User: The target is a DUF306 domain-containing protein from Robiginitalea, possibly just one domain of it.

Target sequence: MKYNYCLSIILCLAAFGSCGTPKATGGSGFPYATTWELDFISGTRIAFEGLFPDRKPVLTFNAGEGTASGNSGCNGYTAPVEISGNRIEFGQPGPSTMMYCGPGENQFREMLQKVNRWEVNSNGKLTLLLGDIPMLRFKKASP

Starting minibinder, 75 residues: GEERRREILEEGRFVLQVGKVDPEEGEREKREFRREVKDEKEFREDIELVFDLLEAAKKDPRLYERAIRRVDARL

A model of the two together, with the target as the first chain:
Amino acid sequence: MKYNYCLSIILCLAAFGSCGTPKATGGSGFPYATTWELDFISGTRIAFEGLFPDRKPVLTFNAGEGTASGNSGCNGYTAPVEISGNRIEFGQPGPSTMMYCGPGENQFREMLQKVNRWEVNSNGKLTLLLGDIPMLRFKKASP
Amino acid sequence: GEERRREILEEGRFVLQVGKVDPEEGEREKREFRREVKDEKEFREDIELVFDLLEAAKKDPRLYERAIRRVDARL
Repeated sequence: MKYNYCLSIILCLAAFGSCGTPKATGGSGFPYATTWELDFISGTRIAFEGLFPDRKPVLTFNAGEGTASGNSGCNGYTAPVEISGNRIEFGQPGPSTMMYCGPGENQFREMLQKVNRWEVNSNGKLTLLLGDIPMLRFKKASP
Repeated sequence: GEERRREILEEGRFVLQVGKVDPEEGEREKREFRREVKDEKEFREDIELVFDLLEAAKKDPRLYERAIRRVDARL
């Protein structure tokens, strides 16, 4: 009799664990685990295709490490990132190669240092903003 | 379908949002948007609304916020 109760309690605990907490980090609703490809950058006089002639910047946000990683053009990019509510803040990027790959890379890195807010529209595009000013926008990268 | 309609309206909204801050960047985004929708057979009323709002706001920048609200109401 008492061993059956113990089994029932263990099964209930396992069910709680299975229905589990979502991975909890940072701001609710932020689109972690998606690869983001840049499709807009503010503050340039060159058409977007001329800024990134070879490769468009991509970022992935890693909730477990609190980092953003990918490339800023032809160079690797990694930086700490803090996300809380609708706010976002990039820390100093880690070491990378210093190849020249077009005029957009420095602008991209500079804009990341300036942004302080994020939003996702109903079409699933991610915009990084300084206040109400759109600075960078990303689309989901194709699988 | 409804996903494509939403995509069109959200792009129009973004072009308005950019143009409010920087009209020259807004014009570049408007040209790109026009290319993206030039062959669209559906949603012609939504597309025409967006371009009418973009033209009105270009002539009178005080209209950008009202234009964005009109697109939001249609979304």

How does this design sit?

Expert: Every structure and outcome here is computed rather than measured, so real binding may differ. Two binder helices form the interface. On the first, Phe14 rests against target Phe40, Pro134 and Arg137, Glu11 forms salt bridges with target Lys125 and Arg137, and Glu10 meets the target's Ser122 loop. On the second, Glu25 and Arg28 hydrogen-bond to the target loop from Ser42 to Thr44. This design is the first incumbent, the best so far, on which each trial builds.

User: The first trial is V21H+E32K. Val21, in the first helix, touches target Ile133, while Glu32, in the second, lies near target Glu49. Is that a predicted gain or loss for binding?

Expert: A large predicted gain, and both edits carry forward. His21 keeps the Ile133 contact, and Lys32 grazes target Asp39. Replacing a negative charge near target acids plausibly relieves repulsion, though neither edit is tested alone.

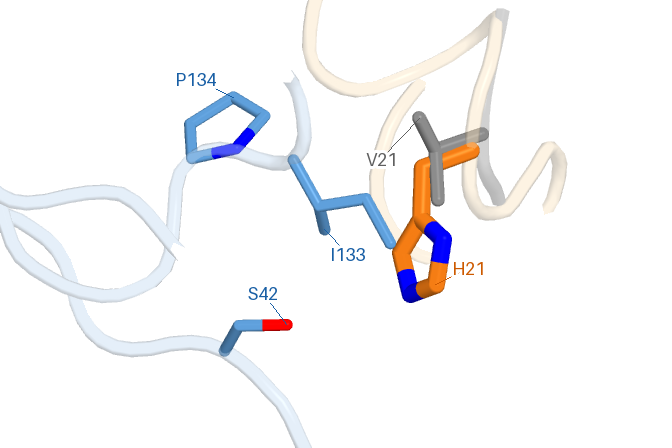
V21H near target Ser42, Ile133 and Pro134, with the old side chain gray, the new one orange and target residues blue. In every panel, a dashed line is a polar contact in that particular model; a bond that most other predictions lack is treated as absent in the text.

User: In E29S+L75F, second-helix Glu29 leans on target Phe40, and C-terminal Leu75 brushes target Ser122. How does it rank against the incumbent?

Expert: Far below it in predicted binding, with no dependable pose. Serine may be too short to cover Phe40, but the bulkier terminus could also be responsible.

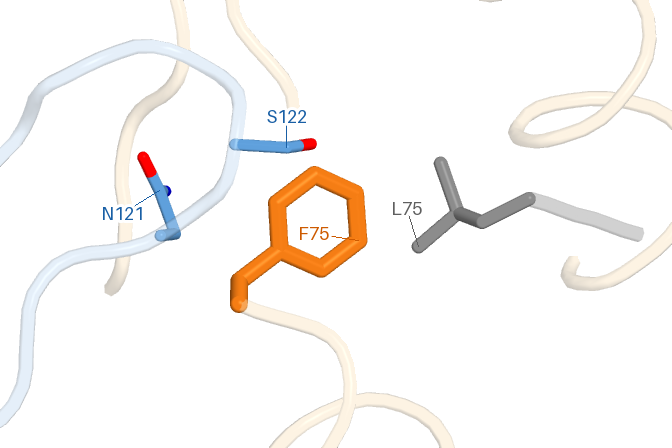
L75F beside target Asn121 and Ser122.

User: E25D+L75S changes that terminus along with Glu25, which hydrogen-bonds to target Ser42 and the Gly43 backbone. Would the modelled hold be firmer?

Expert: No, much weaker, and the model cannot place the binder reliably. Aspartate keeps the charge and Leu75 has little contact to lose, so the contacts do not explain so large a drop.

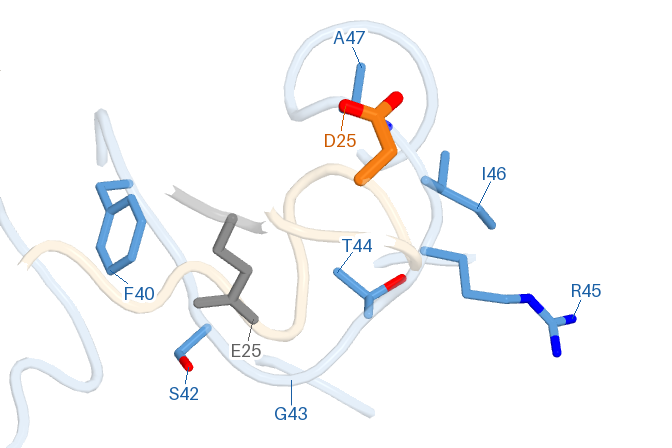
E25D beside target Phe40, Ser42 and Gly43.

User: Take E10D+E11D+Q17I+E29I. Glu10 hydrogen-bonds to target Ser122, Glu11 pairs with target Lys125 and Arg137, Gln17 touches target Pro134, and Glu29 touches target Phe40. Does predicted affinity rise or fall?

Expert: It falls sharply, leaving the pose uncertain. The shorter acids may not reach their partners, although the two isoleucines cloud that reading.

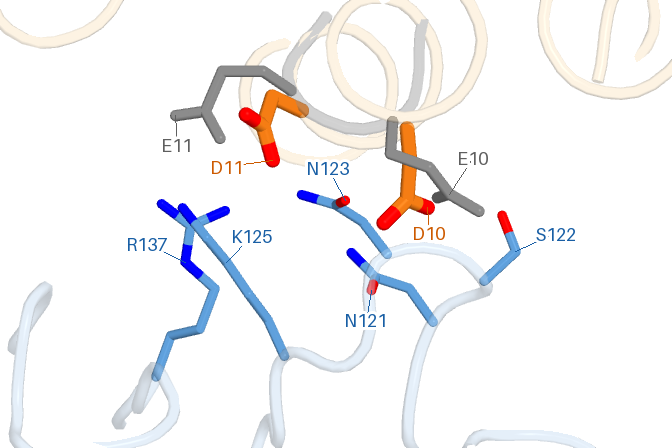
E10D+E11D with target Ser122, Lys125 and Arg137.

User: R6Y+E10A+F14A+Q17I runs along the first helix. Arg6 and Glu10 meet target Ser122, Phe14 covers target Phe40 and Pro134, and Gln17 also touches Pro134. Is it expected to keep, gain or lose binding?

Expert: To lose a great deal, with no settled arrangement. Alanine offers neither glutamate's hydrogen bonds nor phenylalanine's broad nonpolar face, and either loss could matter.

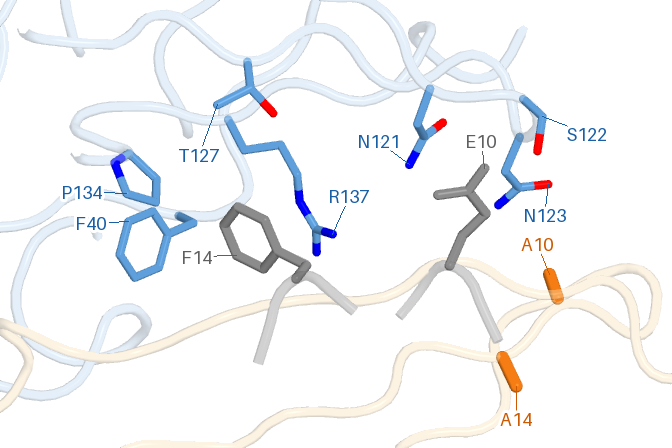
E10A+F14A with target Phe40, Ser122 and Pro134.

User: E11Q+F14W alters the acid bridging target Lys125 and Arg137, and the ring against target Phe40. Does it reduce the predicted hold?

Expert: Yes, severely, and no trustworthy pose emerges. Glutamine has glutamate's length but no charge for salt bridges, a plausible cause, though this pair cannot separate it from the larger ring.

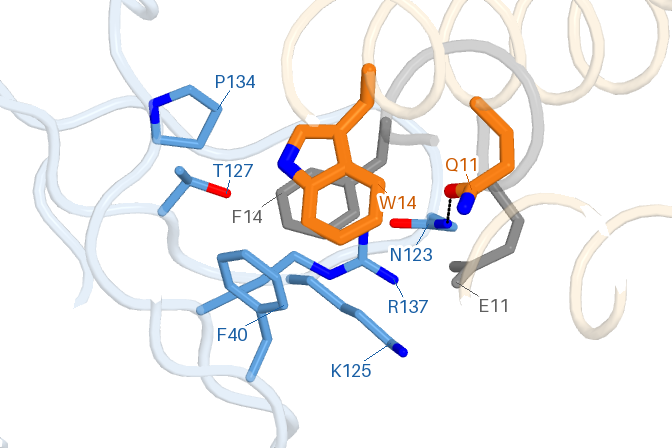
E11Q+F14W among target Phe40, Lys125, Pro134 and Arg137.

User: In R6D+E7D, Arg6 rests on target Ser122 and its neighbor Glu7 on target Asn123. A gain or a loss in the model?

Expert: A clear predicted loss. Asp7 still touches Asn123, Asp6 only skims Ser122, and binder Arg28 picks up target Arg45. Aspartate is short and a poor helix former, which may loosen this end.

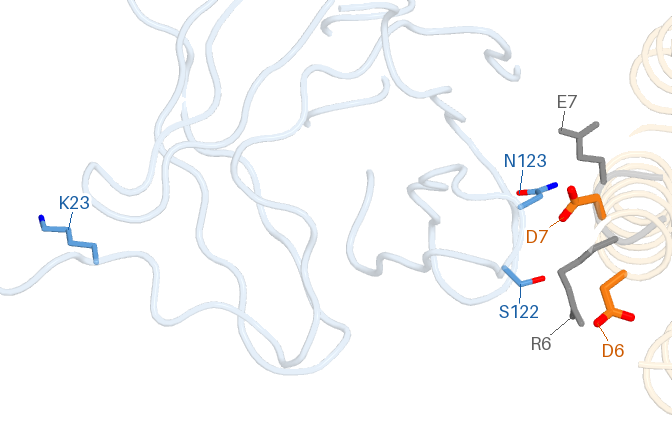
R6D+E7D beside target Ser122 and Asn123.

User: E10K+F14M replaces the acid bonded to target Ser122 and the ring over target Phe40 and Pro134. Where does its predicted binding rank?

Expert: Far below the incumbent's, without a credible pose. Lysine cannot accept hydrogen bonds, and methionine lacks a flat aromatic face, so both contacts may suffer.

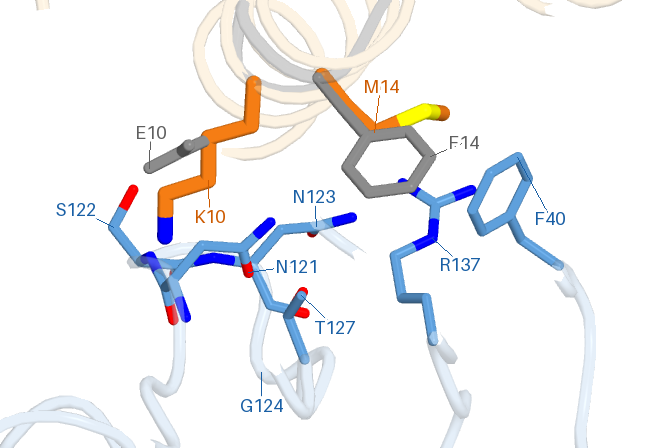
E10K+F14M with target Phe40, Ser122 and Arg137.

User: Consider E10M+K20R+R28H+L75K. Glu10 bonds to target Ser122, which Leu75 brushes. First-helix Lys20 has no steady partner, and Arg28 bonds to the target's Thr44 backbone. Would it be expected to hold more firmly?

Expert: No, far less firmly, and its placement is unresolved. Methionine gives up the polar bonds at Ser122 and histidine may fall short of Thr44, but four edits leave the cause open.

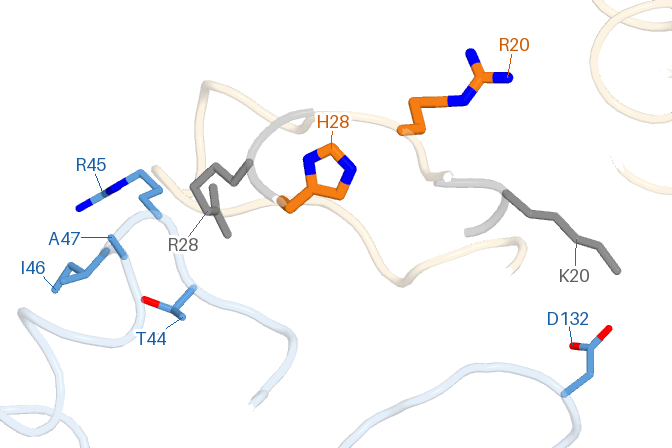
K20R+R28H with target Thr44, Arg45 and Asp132.

User: In E11K+R13E+E25D+R28D, Glu11 pairs with target Lys125 and Arg137, first-helix Arg13 has no steady partner, and Glu25 and Arg28 bond to the target's Ser42 loop. Does it gain or lose predicted affinity?

Expert: It loses heavily, and the model finds no convincing fit. Lys11 would face two positive target residues, and Asp28 could not donate arginine's hydrogen bond. Either might contribute.

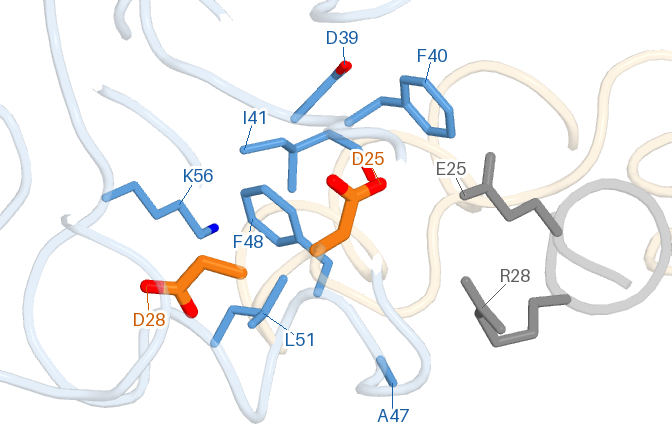
E25D+R28D with target Asp39, Phe40 and Ile41.

User: R6S+E7N+R28N+L75Q changes three residues that touch target Ser122 or Asn123, plus the arginine bonded to target Thr44. Is binding expected to hold, improve or decline?

Expert: To decline steeply, with no clear pose. Shorter side chains at positions 6, 7 and 28 may thin both ends of the interface at once.

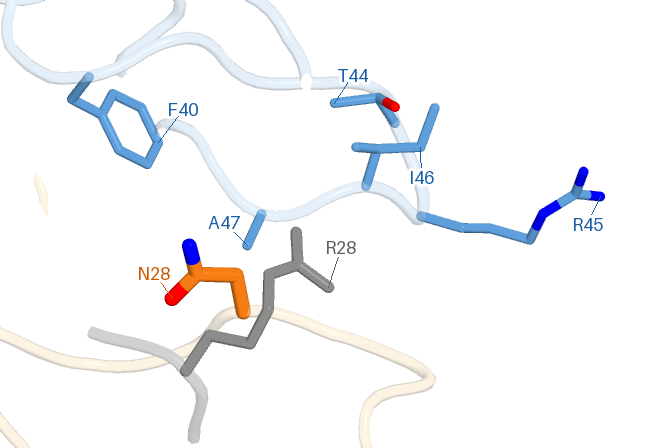
R28N beside target Thr44, Arg45 and Ile46.

User: F14W+E25D enlarges the ring on target Phe40 and shortens the acid at target Ser42 and Gly43. Does the modelled hold weaken?

Expert: No, it is about the same, so the incumbent stays. Trp14 adds target Thr127, Asp25 keeps the hydrogen bonds and touches Phe40, and binder His21 bonds to the target's Asp132 backbone. Binder Glu10 loses some contacts, perhaps offsetting this. Since this pair is tolerated, the earlier losses involving these edits point toward their companions, including E11Q and L75S.

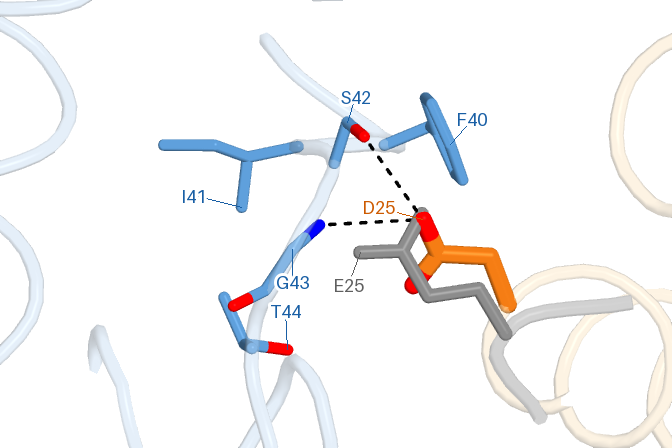
E25D beside target Phe40, Ser42 and Gly43.

User: F14W+Q17R+E25D+R34L repeats that pair, also changing Gln17, on target Pro134, and second-helix Arg34, which has no steady partner. A predicted gain or loss?

Expert: A clear predicted gain, and all four edits enter the incumbent. Trp14 and Asp25 sit as in the previous trial, Arg17 forms a salt bridge with target Glu119, and Leu34 makes no steady target contact. The new charge pair is the likeliest reason, though R34L could help indirectly.

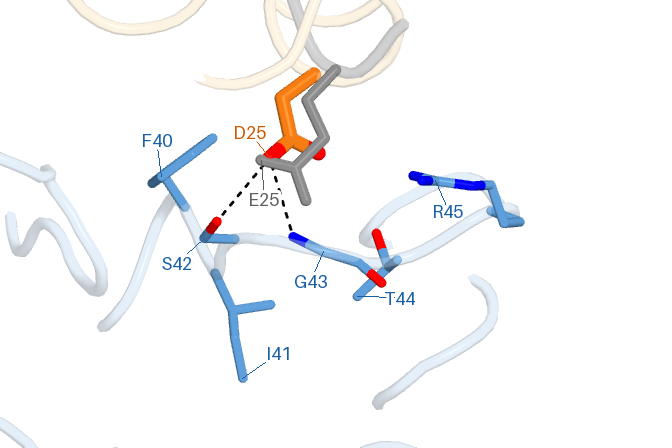
E25D with target Phe40, Ser42, Gly43 and Arg45.

User: Now R6K+E10R+D22E+E29R. Arg6 grazes target Asn123, Glu10 bonds to target Ser122, loop residue Asp22 pairs with target Arg45, and Glu29 touches target Phe40. How does it rank against the new incumbent?

Expert: Far lower in predicted binding, with the pose in doubt. Two acids become arginines facing a surface that already bears lysine and arginine, which may cause repulsion.

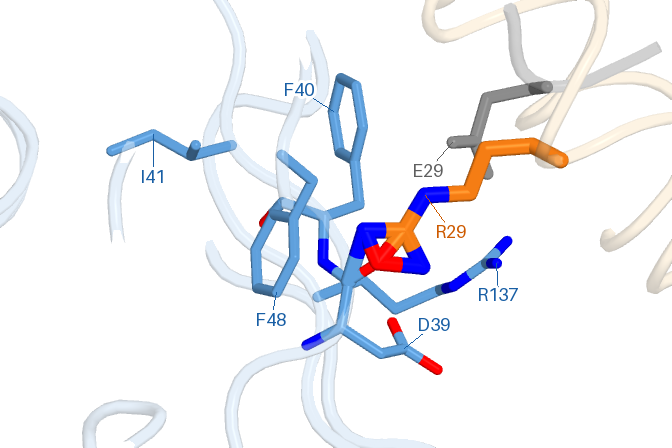
E29R near target Asp39, Phe40 and Arg137.

User: R6V+E11D+R17D+E29L changes the light touch on target Asn123, the salt bridges to target Lys125, Arg137 and Glu119, and a contact with target Phe40. Would the predicted grip be firmer?

Expert: No, much looser, and the binder has no reliable position. Asp17 would set an acid against Glu119, while Asp11 may be too short for its partners.

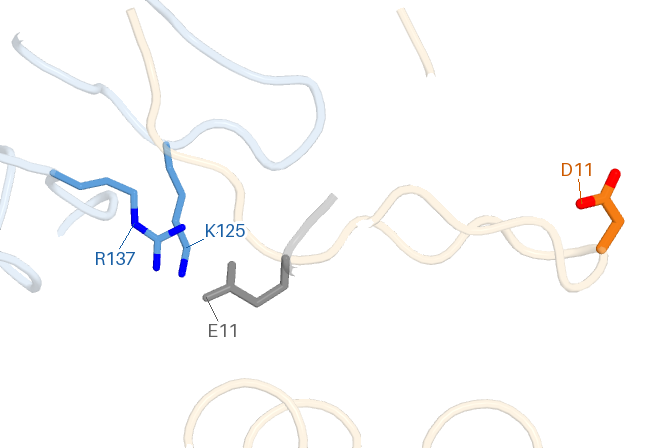
E11D with target Lys125 and Arg137.

User: In G1S+E24D+D25H+I68K, N-terminal Gly1 and fourth-helix Ile68 have no steady target contact. Second-helix Glu24 pairs with target Arg45, and Asp25 bonds to target Ser42 and Gly43. Does computed affinity rise or fall?

Expert: It falls a long way. Asp24 keeps the salt bridge, but His25 loses both hydrogen bonds, retaining only its contact with target Phe40. That is a likely cause, although Lys68, which makes no steady target contact, might disturb the binder's fold.

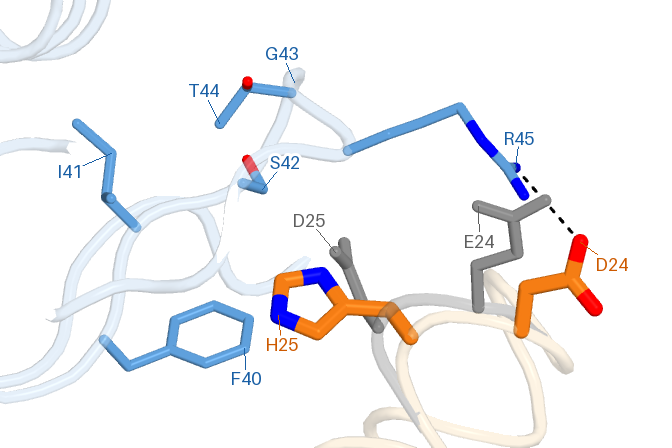
E24D+D25H with target Phe40, Ser42, Gly43 and Arg45.

User: D22N+F51A neutralizes the loop acid paired with target Arg45 and trims third-helix Phe51, which has no steady target contact. Is it expected to keep, gain or lose binding?

Expert: To keep about the same binding, so the incumbent stands. Asn22 only brushes target Ser42 and Gly43, and binder Arg17 adds target Pro134. The lost salt bridge seems dispensable, perhaps because binder Glu24 also pairs with Arg45.

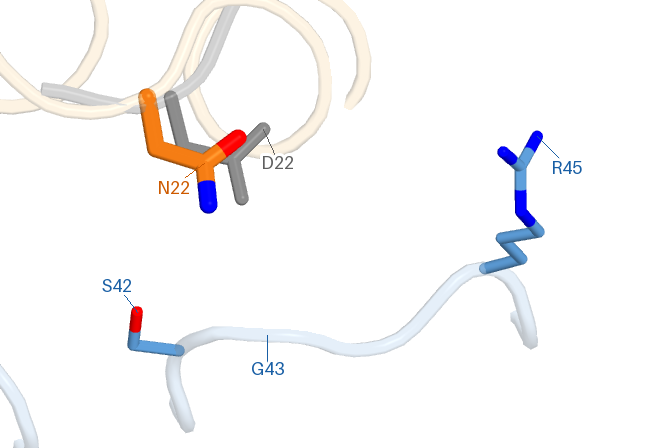
D22N near target Ser42, Gly43 and Arg45.

User: In E7A+E10Q+W14F+K32Q, Glu7 meets target Asn123, Glu10 bonds to target Ser122, Trp14 covers the target's Phe40 patch, and Lys32 bonds to the target's Asp39 backbone. Is the predicted hold reduced?

Expert: Yes, plainly. Ala7 still touches Asn123, Gln10 still bonds to Ser122, and Phe14 keeps tryptophan's partners, but Gln32 loses contact. Binder Glu11 also lets go of target Lys125, and binder Asp25 of target Ser42. These scattered polar losses may add up.

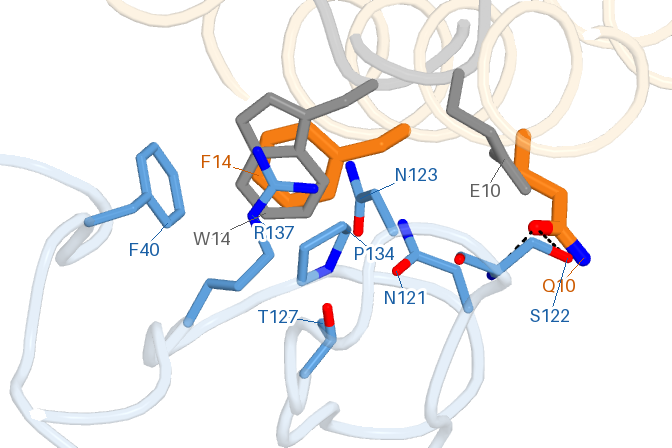
E10Q+W14F with target Phe40, Ser122, Pro134 and Arg137.

User: Which design is best overall?

Expert: The one carrying F14W+Q17R+V21H+E25D+E32K+R34L, predicted to bind far better than the start, with a confidently modelled interface.

Final sequence: GEERRREILEEGRWVLRVGKHDPEDGEREKRKFLREVKDEKEFREDIELVFDLLEAAKKDPRLYERAIRRVDARL

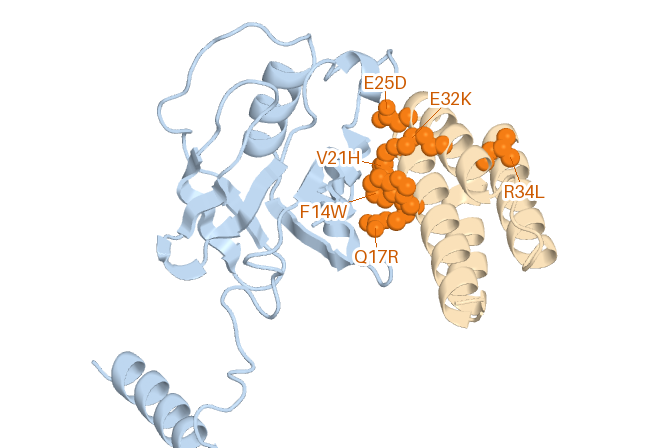
The final complex, with the target pale blue, the binder pale orange and side chains that differ from the start as orange spheres.

User: What does this target want from a binder?

Expert: The predictions favor a nonpolar center ringed by matched polar groups, though combined edits make single assignments tentative. At the center, binder position 14 suits tryptophan or phenylalanine against target Phe40, Pro134 and Arg137, with binder Val18 and Glu29 also covering Phe40.

Around it, they favor glutamate at binder position 11 for target Lys125 and Arg137, arginine at 17 for target Glu119, and a hydrogen-bond acceptor at 10, preferably glutamate, for target Ser122. Position 25 takes either acid for target Ser42 and Gly43. Binder His21, Arg28 and Lys32 supply hydrogen bonds to the target backbone at Asp132, Thr44 and Asp39, respectively.

The predictions argue against shortening or neutralizing binder Glu11, reversing the charges at 10, 11, 17, 28 or 29, and putting histidine at 25. Binder Asp22 looks negotiable, whereas Leu75 is best left alone: every variant that changes it fares badly, although its faint contact does not explain why.